Reshaping an antibody Fv against an HTH cro/C1-type domain from Proteus

The target is an HTH cro/C1-type domain-containing protein from Proteus, and the binder is an antibody Fv with a heavy and a light chain.

Target sequence: MKNKKKKIDIKIGHFIRQRRLVLGLNGKDLAEKLNLSQQQISRYERGECSFSFYTLILFLKALDEDINNYIKCFDFESYLNN

Starting design: VH: QVQLQESGPGLVKPSETLSLTCTVSGSSLSSYAWHWVRQPPGKGLEGLGVIGIRGNATYNSALMSRVTISKDNSKSQVSLKMSSLTAADTAVYYCARQSRSLDFDVWGQGTTVTVSS VL: DIQMTQSPSSLSASLGDRVTISCSASQGLYGFLNWYQQKPDGTVKLLIYYASNLHSGVPSRFSGSGSGTDYTLTISSLQPEDIATYYCQQSYEEVPTFGGGTKLEIK

Modelled complex:
């Protein structure tokens, strides 16, 4: 369970970082959009924080991402199956 | 329907600067990131760099001193400049659109560039 | 930079054969791996994104799998139009790198 959760957090965080970079936003820009600190943005992007569903939606909206496209990009089934 | 077309000189002399243009139709440049990729004869694909939505560019570390990528949203054009050309720069050059899934979902047909005296 | 190693470099198979192409990365990709088909005329098309998702319009005989550093592309029943060179690509870094390619030929 611990290794699966860490892999999911890293995968989501990396996707968020890549989208931020493609948009040309630095960590401060995204932090301001989300009312978070730069340190919190960095921790999320490195997979050091787990995303709540609400927090993930806020990140995706700030990055102009569709939740449905996000779901297709991550294999949640492999992480949820036992 | 999104189409990408590369254009530029087919033959360039060593030490000169290569200038290529990718003309995009059917898509806004400001909605995606755009890549340049090259393929030397008989060899594999090599990514050269990417230009993001706001004009921020990141380059292949081995080539970053010689490569510049820019875009002109009003002309729907993405440009590549590469200085100090050598014969090793002979290749087919492609532009590609980066989808929101971070894959390259649309490619140009490629343009052949030969670096020869 | 992430090094991508692709094997085999070339492959000859009969129509209807099951074909498997391997791709290995110098570090974990967390599924950020894509597969492309380059036809002999130089045309490049996306086949698979995020390791296992089939791109729209790609025949269902193509599939991708793998995790961590090791990924595979499978063609379940080789067709004549599948003559091409296949490339894996990591999408983990901003400027991605490609595998060396696998040239597929029909016996």
């Amino acid at each position: 369970m611990k290794n699966k959760k860490k892999k999911i957090d890293i995968k989501i965080g990396h996707f968020i970082r890549q989208r931020r970079l493609v948009l040309g936003l630095n960590g401060k820009d995204l932090a301001e959009k989300l009312n978070l600190s730069q340190q919190q943005i960095s921790r999320y992007e490195r997979g050091e924080c787990s995303f709540s569903f609400y927090t993930l939606i806020l990140f995706l909206k700030a990055l102009d991402e569709d939740i449905n496209n996000y779901i297709k990009c991550f294999d949640f089934e492999s992480y949820l199956n036992n | 329907q999104v189409q990408l077309q590369e254009s530029g000189p087919g033959l360039v002399k060593p030490s000169e600067t290569l200038s290529l243009t990718c003309t995009v139709s059917g898509s806004s440049l400001s909605s995606y990131a755009w890549h340049w990729v090259r393929q030397p004869p008989g060899k594999g694909l090599e990514g050269l760099g990417v230009i993001g939505i706001r004009g921020n560019a990141t380059y292949n570390s081995a080539l970053m001193s010689r490569v510049t990528i820019s875009k002109d949203n009003s002309k729907s054009q993405v440009s590549l400049k590469m200085s100090s050309l050598t014969a090793a720069d002979t290749a087919v050059y492609y532009c590609a659109r980066q989808s929101r899934s971070l894959d390259f979902d649309v490619w140009g047909q490629g343009t052949t560039v030969t670096v020869s005296s | 930079d992430i090094q991508m190693t692709q094997s085999p470099s070339s492959l000859s198979a009969s129509l209807g054969d099951r074909v498997t192409i391997s791709c290995s990365a110098s570090q974990g990709l967390y599924g950020f791996l894509n597969w492309y088909q380059q036809k002999p005329d130089g045309t490049v098309k996306l086949l698979i994104y995020y390791a296992s998702n089939l791109h729209s319009g790609v025949p269902s005989r193509f599939s991708g799998s793998g995790s961590g550093t090791d990924y595979t592309l499978t063609i379940s029943s080789l067709q004549p139009e599948d003559i091409a060179t296949y490339y894996c690509q990591q999408s983990y870094e901003e400027v991605p790198t490609f595998g060396g390619g696998t040239k597929l030929e029909i016996k």

Every structure and every change in binding described here is a computed prediction, not a measurement. Residues are numbered sequentially along each chain.

The first variant carries one swap, light F32L. F32 sits in CDR-L1, where its ring lies against target K11, H14 and F15. With leucine there, the modelled interaction gets weaker, and the template stays as it was. L32 has no reliably predicted placement. Leucine is greasy but not aromatic, so the flat ring may be what this spot rewards.

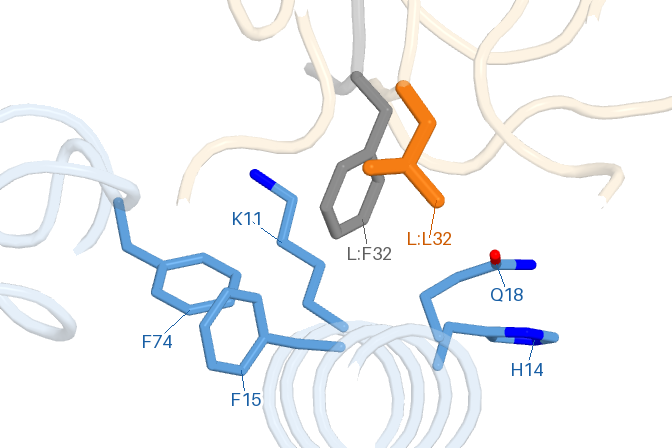
Light F32L near target K11, H14 and F15, with the old side chain in gray, the new one in orange and the target in blue. Only one of the repeated predictions is pictured each time, with dashes for its possible hydrogen bonds; the text goes by what most predictions agree on, which may be fewer bonds.

Next come three swaps together: heavy I53T/light N53D/light Y92F. Heavy I53, in CDR-H2, pairs backbone to backbone with target V22 and covers V22 and L23. Light N53, in CDR-L2, only grazes K72. Light Y92, in CDR-L3, hydrogen-bonds through its backbone to H14 and Q18 while its ring rests on H14. The modelled interaction gets much weaker, and the template is kept. None of the three new residues is placed with confidence. Threonine is more polar than isoleucine and may suit V22 and L23 less well, but the trial cannot separate the three swaps.

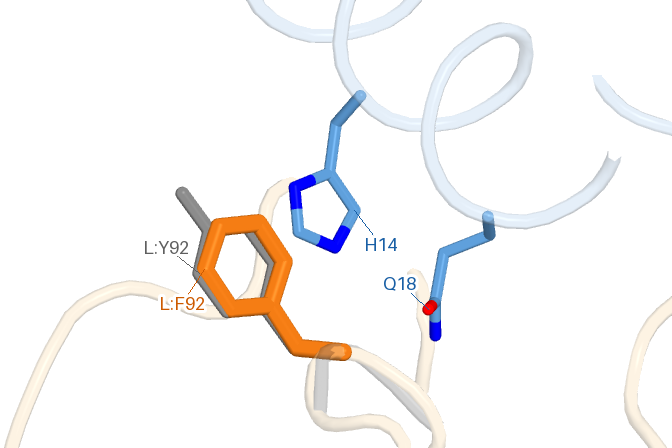
Light Y92F laid onto the earlier design's pose, beside target H14 and Q18.

Light Y30H changes another CDR-L1 residue. Y30 leans on target K7 and I10. Here the modelled interaction gets stronger, and H30 enters the template. The histidine keeps I10 but gives up K7, while light Y50 nearby trades C73 for K11. These contacts do not clearly explain the gain.

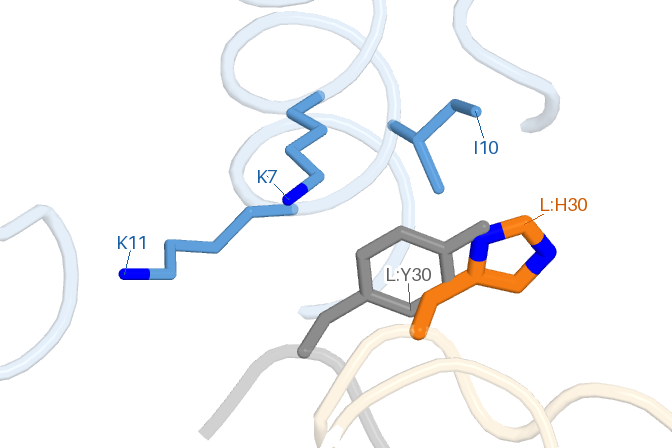
Light Y30H near target K7, I10 and K11.

Heavy R100K tests CDR-H3. R100 forms a salt bridge with target E65, also touches Y70, and sits close to the like-charged R19. The modelled interaction gets much weaker, so R100 stays. K100 has no dependable pose. Lysine carries the same positive charge, so lost charge cannot be the reason, and the contacts offer no other.

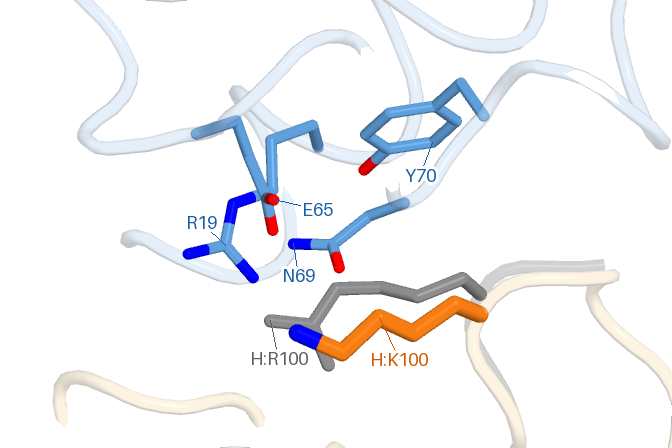
Heavy R100K laid onto the earlier design's pose, near target R19, E65 and Y70.

Light Y92T returns to CDR-L3. In the current template, Y92 holds H14 with a backbone hydrogen bond and rests its ring on the same residue. Threonine makes the modelled interaction much weaker, and the template does not change. T92 is not confidently placed. It is small and has no ring to lay on H14, which probably matters.

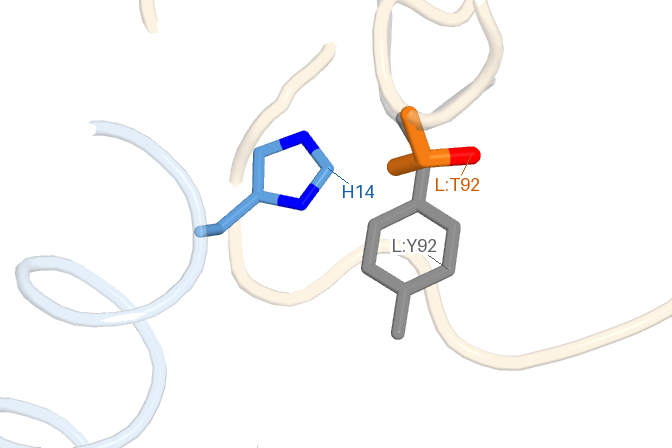
Light Y92T laid onto the earlier design's pose, beside target H14.

Light Y92Q puts a longer, polar side chain at the same place, against the same H14 contacts. Again the modelled interaction gets much weaker, and Y92 remains. Q92 has no trustworthy pose either. Glutamine has more length than threonine but still no aromatic face, so length alone does not appear to be enough.

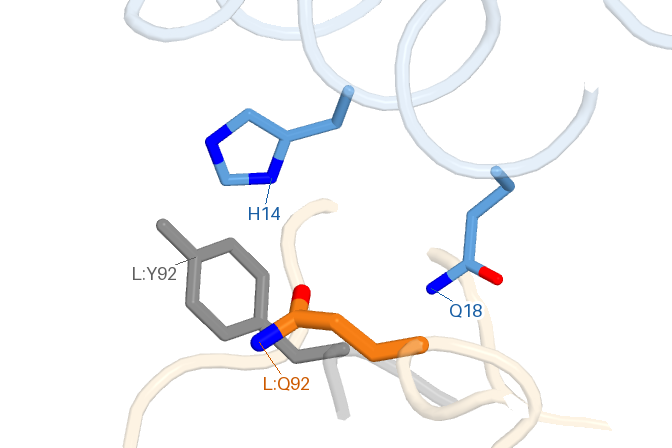
Light Y92Q near target H14 and Q18.

The next variant combines heavy G52L/light Y50W/light Y92E. Heavy G52, in CDR-H2, grazes target V22; light Y50, in CDR-L2, lies on K11; light Y92 holds H14 as before. Together the swaps leave the modelled interaction much weaker, and none is carried forward. No new residue is placed reliably. Glutamate, like threonine and glutamine, brings no ring to H14, but the shares of the other two swaps remain unknown.

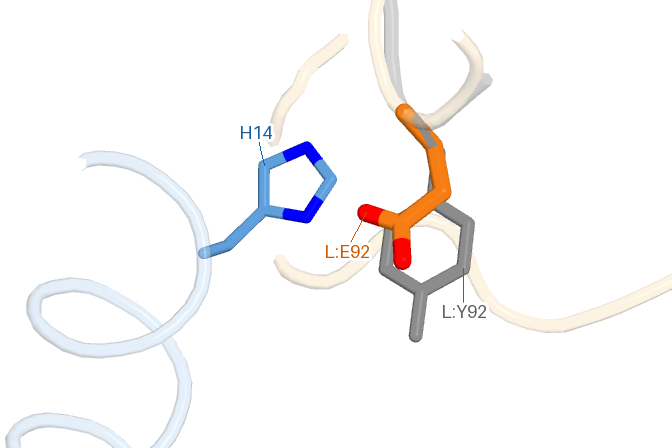
Light Y92E laid onto the earlier design's pose, beside target H14.

Heavy R54K concerns CDR-H2, where the R54 side chain hydrogen-bonds to the backbone of target L23 and lies along that residue. The modelled interaction becomes much weaker with lysine, and R54 is retained. K54 has no confident placement. The charge is unchanged, but lysine has fewer hydrogen-bonding groups than arginine, a likely handicap against exposed backbone.

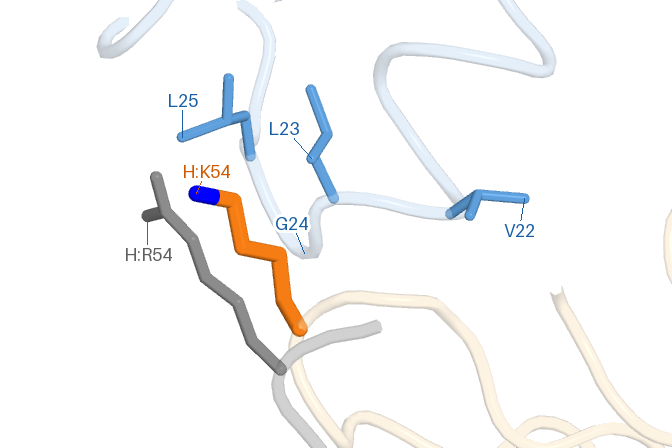
Heavy R54K laid onto the earlier design's pose, near target V22, L23 and G24.

Four swaps follow at once: heavy A33G/heavy L102S/light S91L/light E94D. Heavy A33 (CDR-H1) touches target V22, and heavy L102 (CDR-H3) covers F15 and Q18. In CDR-L3, light S91 grazes H14 and light E94 sits on L21. The modelled interaction gets weaker, and the template stands. D94 gains a salt bridge with R17 and keeps L21, and L91 gains a backbone hydrogen bond to H14. Yet G33 and S102 make only glancing contact, and light F32 and Y92 lose their packing on F15 and H14. Less nonpolar cover may outweigh the new polar contacts, though no single swap can be blamed.

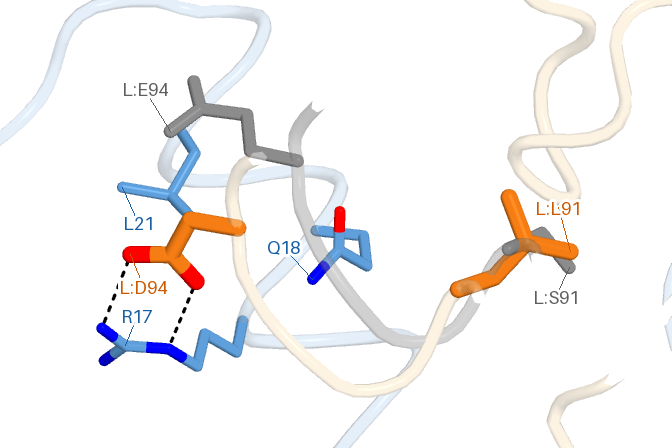
Light E94D and S91L near target R17, Q18 and L21.

Light Y49D/Y50W/E94L changes three light-chain residues. Y49, in the framework, brushes target K72; Y50 lies on K11; E94 sits on L21. This time the modelled interaction gets stronger, and all three swaps join the template. W50 now reaches K11, F15, C73 and F74, L94 keeps L21, and D49 has no steady contact. The larger aromatic surface of tryptophan is a plausible source of the gain, although the swaps were not tested apart here.

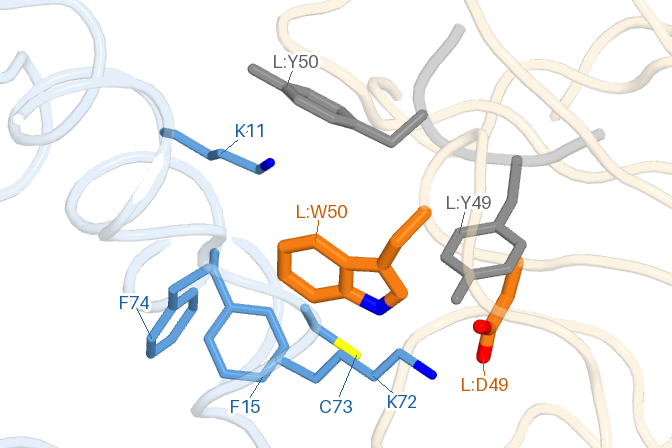
Light Y50W and Y49D near target K11, F15, K72, C73 and F74.

Light F32S revisits the ring that covers K11, H14 and F15. The modelled interaction gets much weaker, and F32 stays. S32 does form a hydrogen bond with H14, but K11 and F15 are left uncovered, and heavy R54 and R100 lose contacts too. One polar bond seems a poor exchange for an aromatic ring.

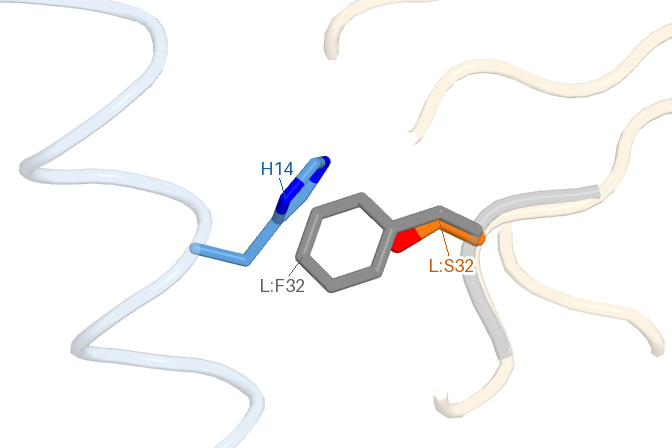
Light F32S, with the old binder laid onto the new pose, beside target H14.

Light N53I alters CDR-L2, where N53 merely skims target K72 and C73. The modelled interaction gets stronger, and I53 is carried forward. Isoleucine packs firmly against both residues, while heavy R100 loses its contact with R19. A bulkier nonpolar side chain probably makes better use of this edge than asparagine.

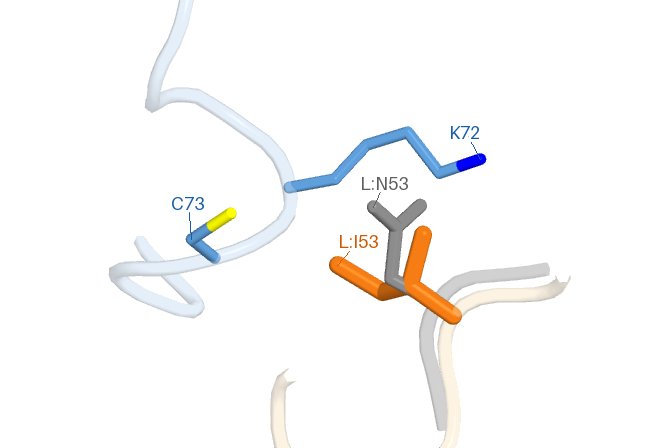
Light N53I near target K72 and C73.

Light Y92H brings a different aromatic residue to the H14 site, where Y92 bonds through its backbone to H14 and Q18 and rests on H14. The modelled interaction is about the same, and the template keeps Y92. H92 reproduces every listed contact. Histidine is smaller but still aromatic, which may be why it is tolerated.

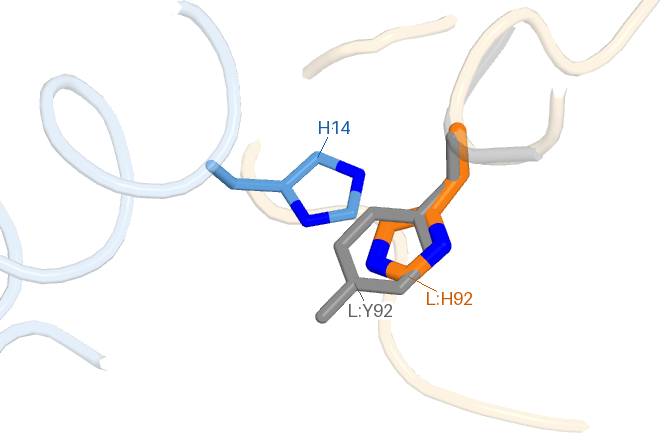
Light Y92H beside target H14.

Light W50Y reverses one earlier swap by itself. W50 spans target K11, F15, C73 and F74. With tyrosine the modelled interaction gets much weaker, so W50 stays. Y50 keeps only K11. Its smaller ring likely covers too little of this patch.

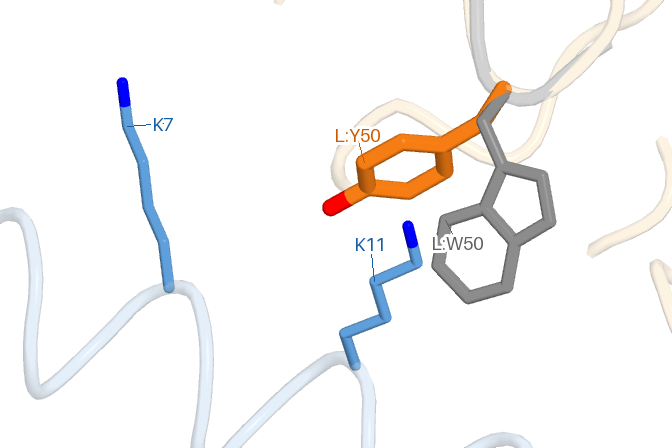
Light W50Y, with the old binder laid onto the new pose, near target K7 and K11.

Heavy I53V/heavy R100K/light Y92H/light L94Q are made together. Heavy I53 pairs with the V22 backbone and covers V22 and L23; heavy R100 bridges to E65 and bonds to the backbone of D64; light Y92 holds H14 and Q18; light L94 sits on L21. The modelled interaction gets stronger, and all four swaps enter the template. V53 keeps the backbone pairing and L23. K100 now forms a salt bridge with D64 and a backbone hydrogen bond to Y70, and H92 holds on as before. Q94 stays on L21 and adds hydrogen bonds to Q18, from its side chain as well as its backbone. Those added polar contacts may account for the gain, but credit cannot be divided among the swaps.

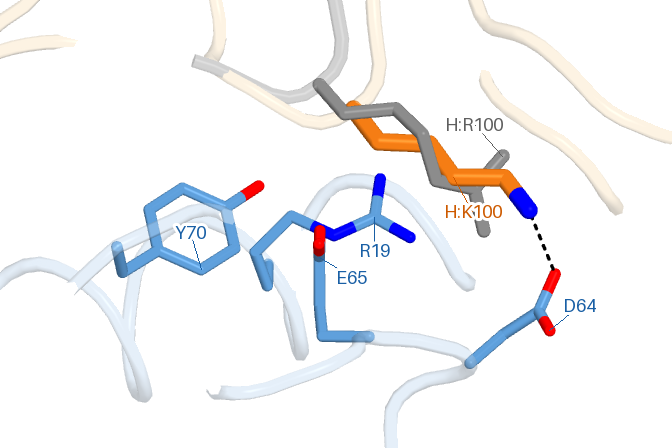
Heavy R100K near target R19, D64, E65 and Y70.

Heavy V53T/heavy N56S/heavy K100L/light F32A also come as a set. V53 has the contacts just described; N56, in CDR-H2, uses its side chain to bond to the backbone of L21 and touches G24; K100 bridges to D64; F32 covers K11, H14 and F15. The modelled interaction gets much weaker, and nothing is kept. All four new residues lack a confident pose. Leucine cannot replace lysine's charge opposite D64, one likely cost among several that cannot be separated.

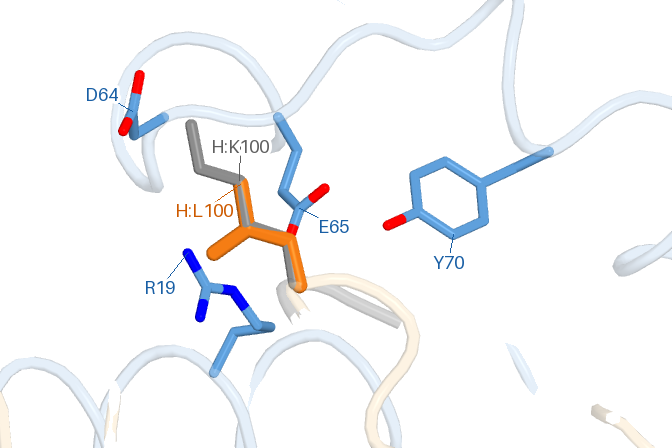
Heavy K100L laid onto the earlier design's pose, near target R19, D64, E65 and Y70.

Light Q94R tests the residue that bonds to Q18 and rests on L21. Arginine leaves the modelled interaction much weaker, and Q94 remains. R94 still touches L21 and reaches its backbone with a side-chain hydrogen bond, but every bond to Q18 is gone, which probably explains much of the drop.

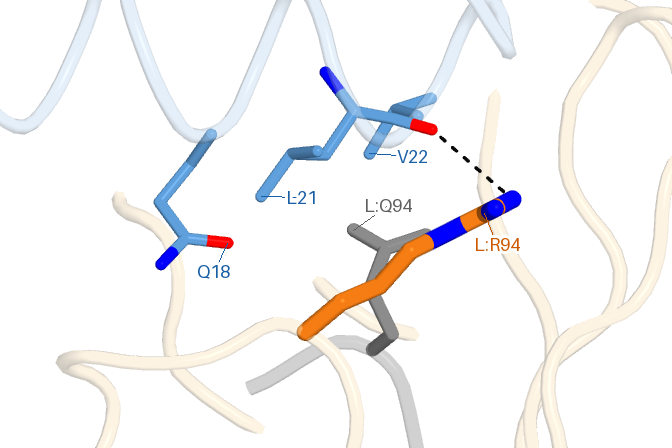
Light Q94R near target Q18, L21 and V22.

Light W50F tries the smallest aromatic ring at a position where W50 now touches K11, F15, Y70, C73 and F74. The modelled interaction gets weaker, and W50 is retained. F50 keeps only F15 and C73. New polar contacts appear, including a salt bridge from light D49 to K72, but heavy K100 and S101 lose their bonds to Y70. The reduced ring surface is the simplest explanation.

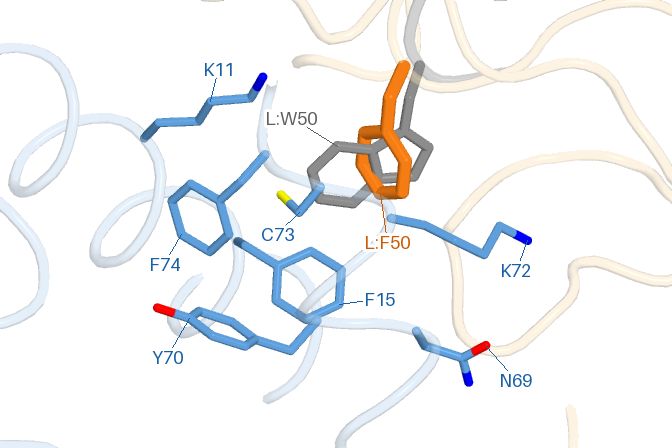
Light W50F near target K11, F15, Y70, K72, C73 and F74.

The best design overall is therefore the template set by heavy I53V/heavy R100K/light Y92H/light L94Q, built on the earlier gains. Its modelled interaction is far stronger than that of the starting design.

Final design: VH: QVQLQESGPGLVKPSETLSLTCTVSGSSLSSYAWHWVRQPPGKGLEGLGVIGVRGNATYNSALMSRVTISKDNSKSQVSLKMSSLTAADTAVYYCARQSKSLDFDVWGQGTTVTVSS VL: DIQMTQSPSSLSASLGDRVTISCSASQGLHGFLNWYQQKPDGTVKLLIDWASILHSGVPSRFSGSGSGTDYTLTISSLQPEDIATYYCQQSHEQVPTFGGGTKLEIK

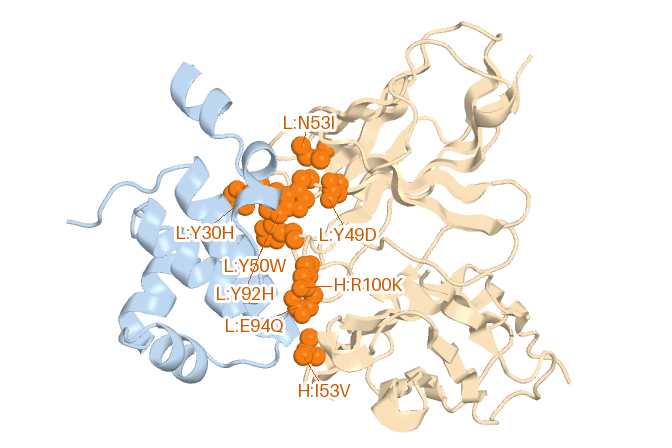
The whole final complex, with the target in pale blue, the binder in pale orange and the side chains that differ from the start as orange spheres.

For this target, the predictions favor broad aromatic cover from the light chain. Position 50 wants tryptophan, since tyrosine and phenylalanine each cover less and score as weaker binders in the model. Position 32 wants phenylalanine over K11, H14 and F15; leucine and serine both fall short. Position 92 accepts tyrosine or histidine beside H14, while threonine and glutamine are best avoided. Light position 53 favors isoleucine against K72 and C73. Light position 94 suits glutamine, which can bond to Q18 while resting on L21; arginine there is disfavored.

On the heavy chain, arginine at 54 is preferred to lysine for reaching the L23 backbone. Position 53 works with isoleucine or valine, and threonine appears only in failed combinations. Position 100 seems to want a positive charge near D64 and E65, but context matters: lysine alone is predicted to do badly in an early template and appears in a stronger one later. Heavy N56 and L102 make useful-looking contacts with L21, G24, F15 and Q18, yet they were changed only alongside other residues, so keeping them is a cautious choice rather than a tested rule.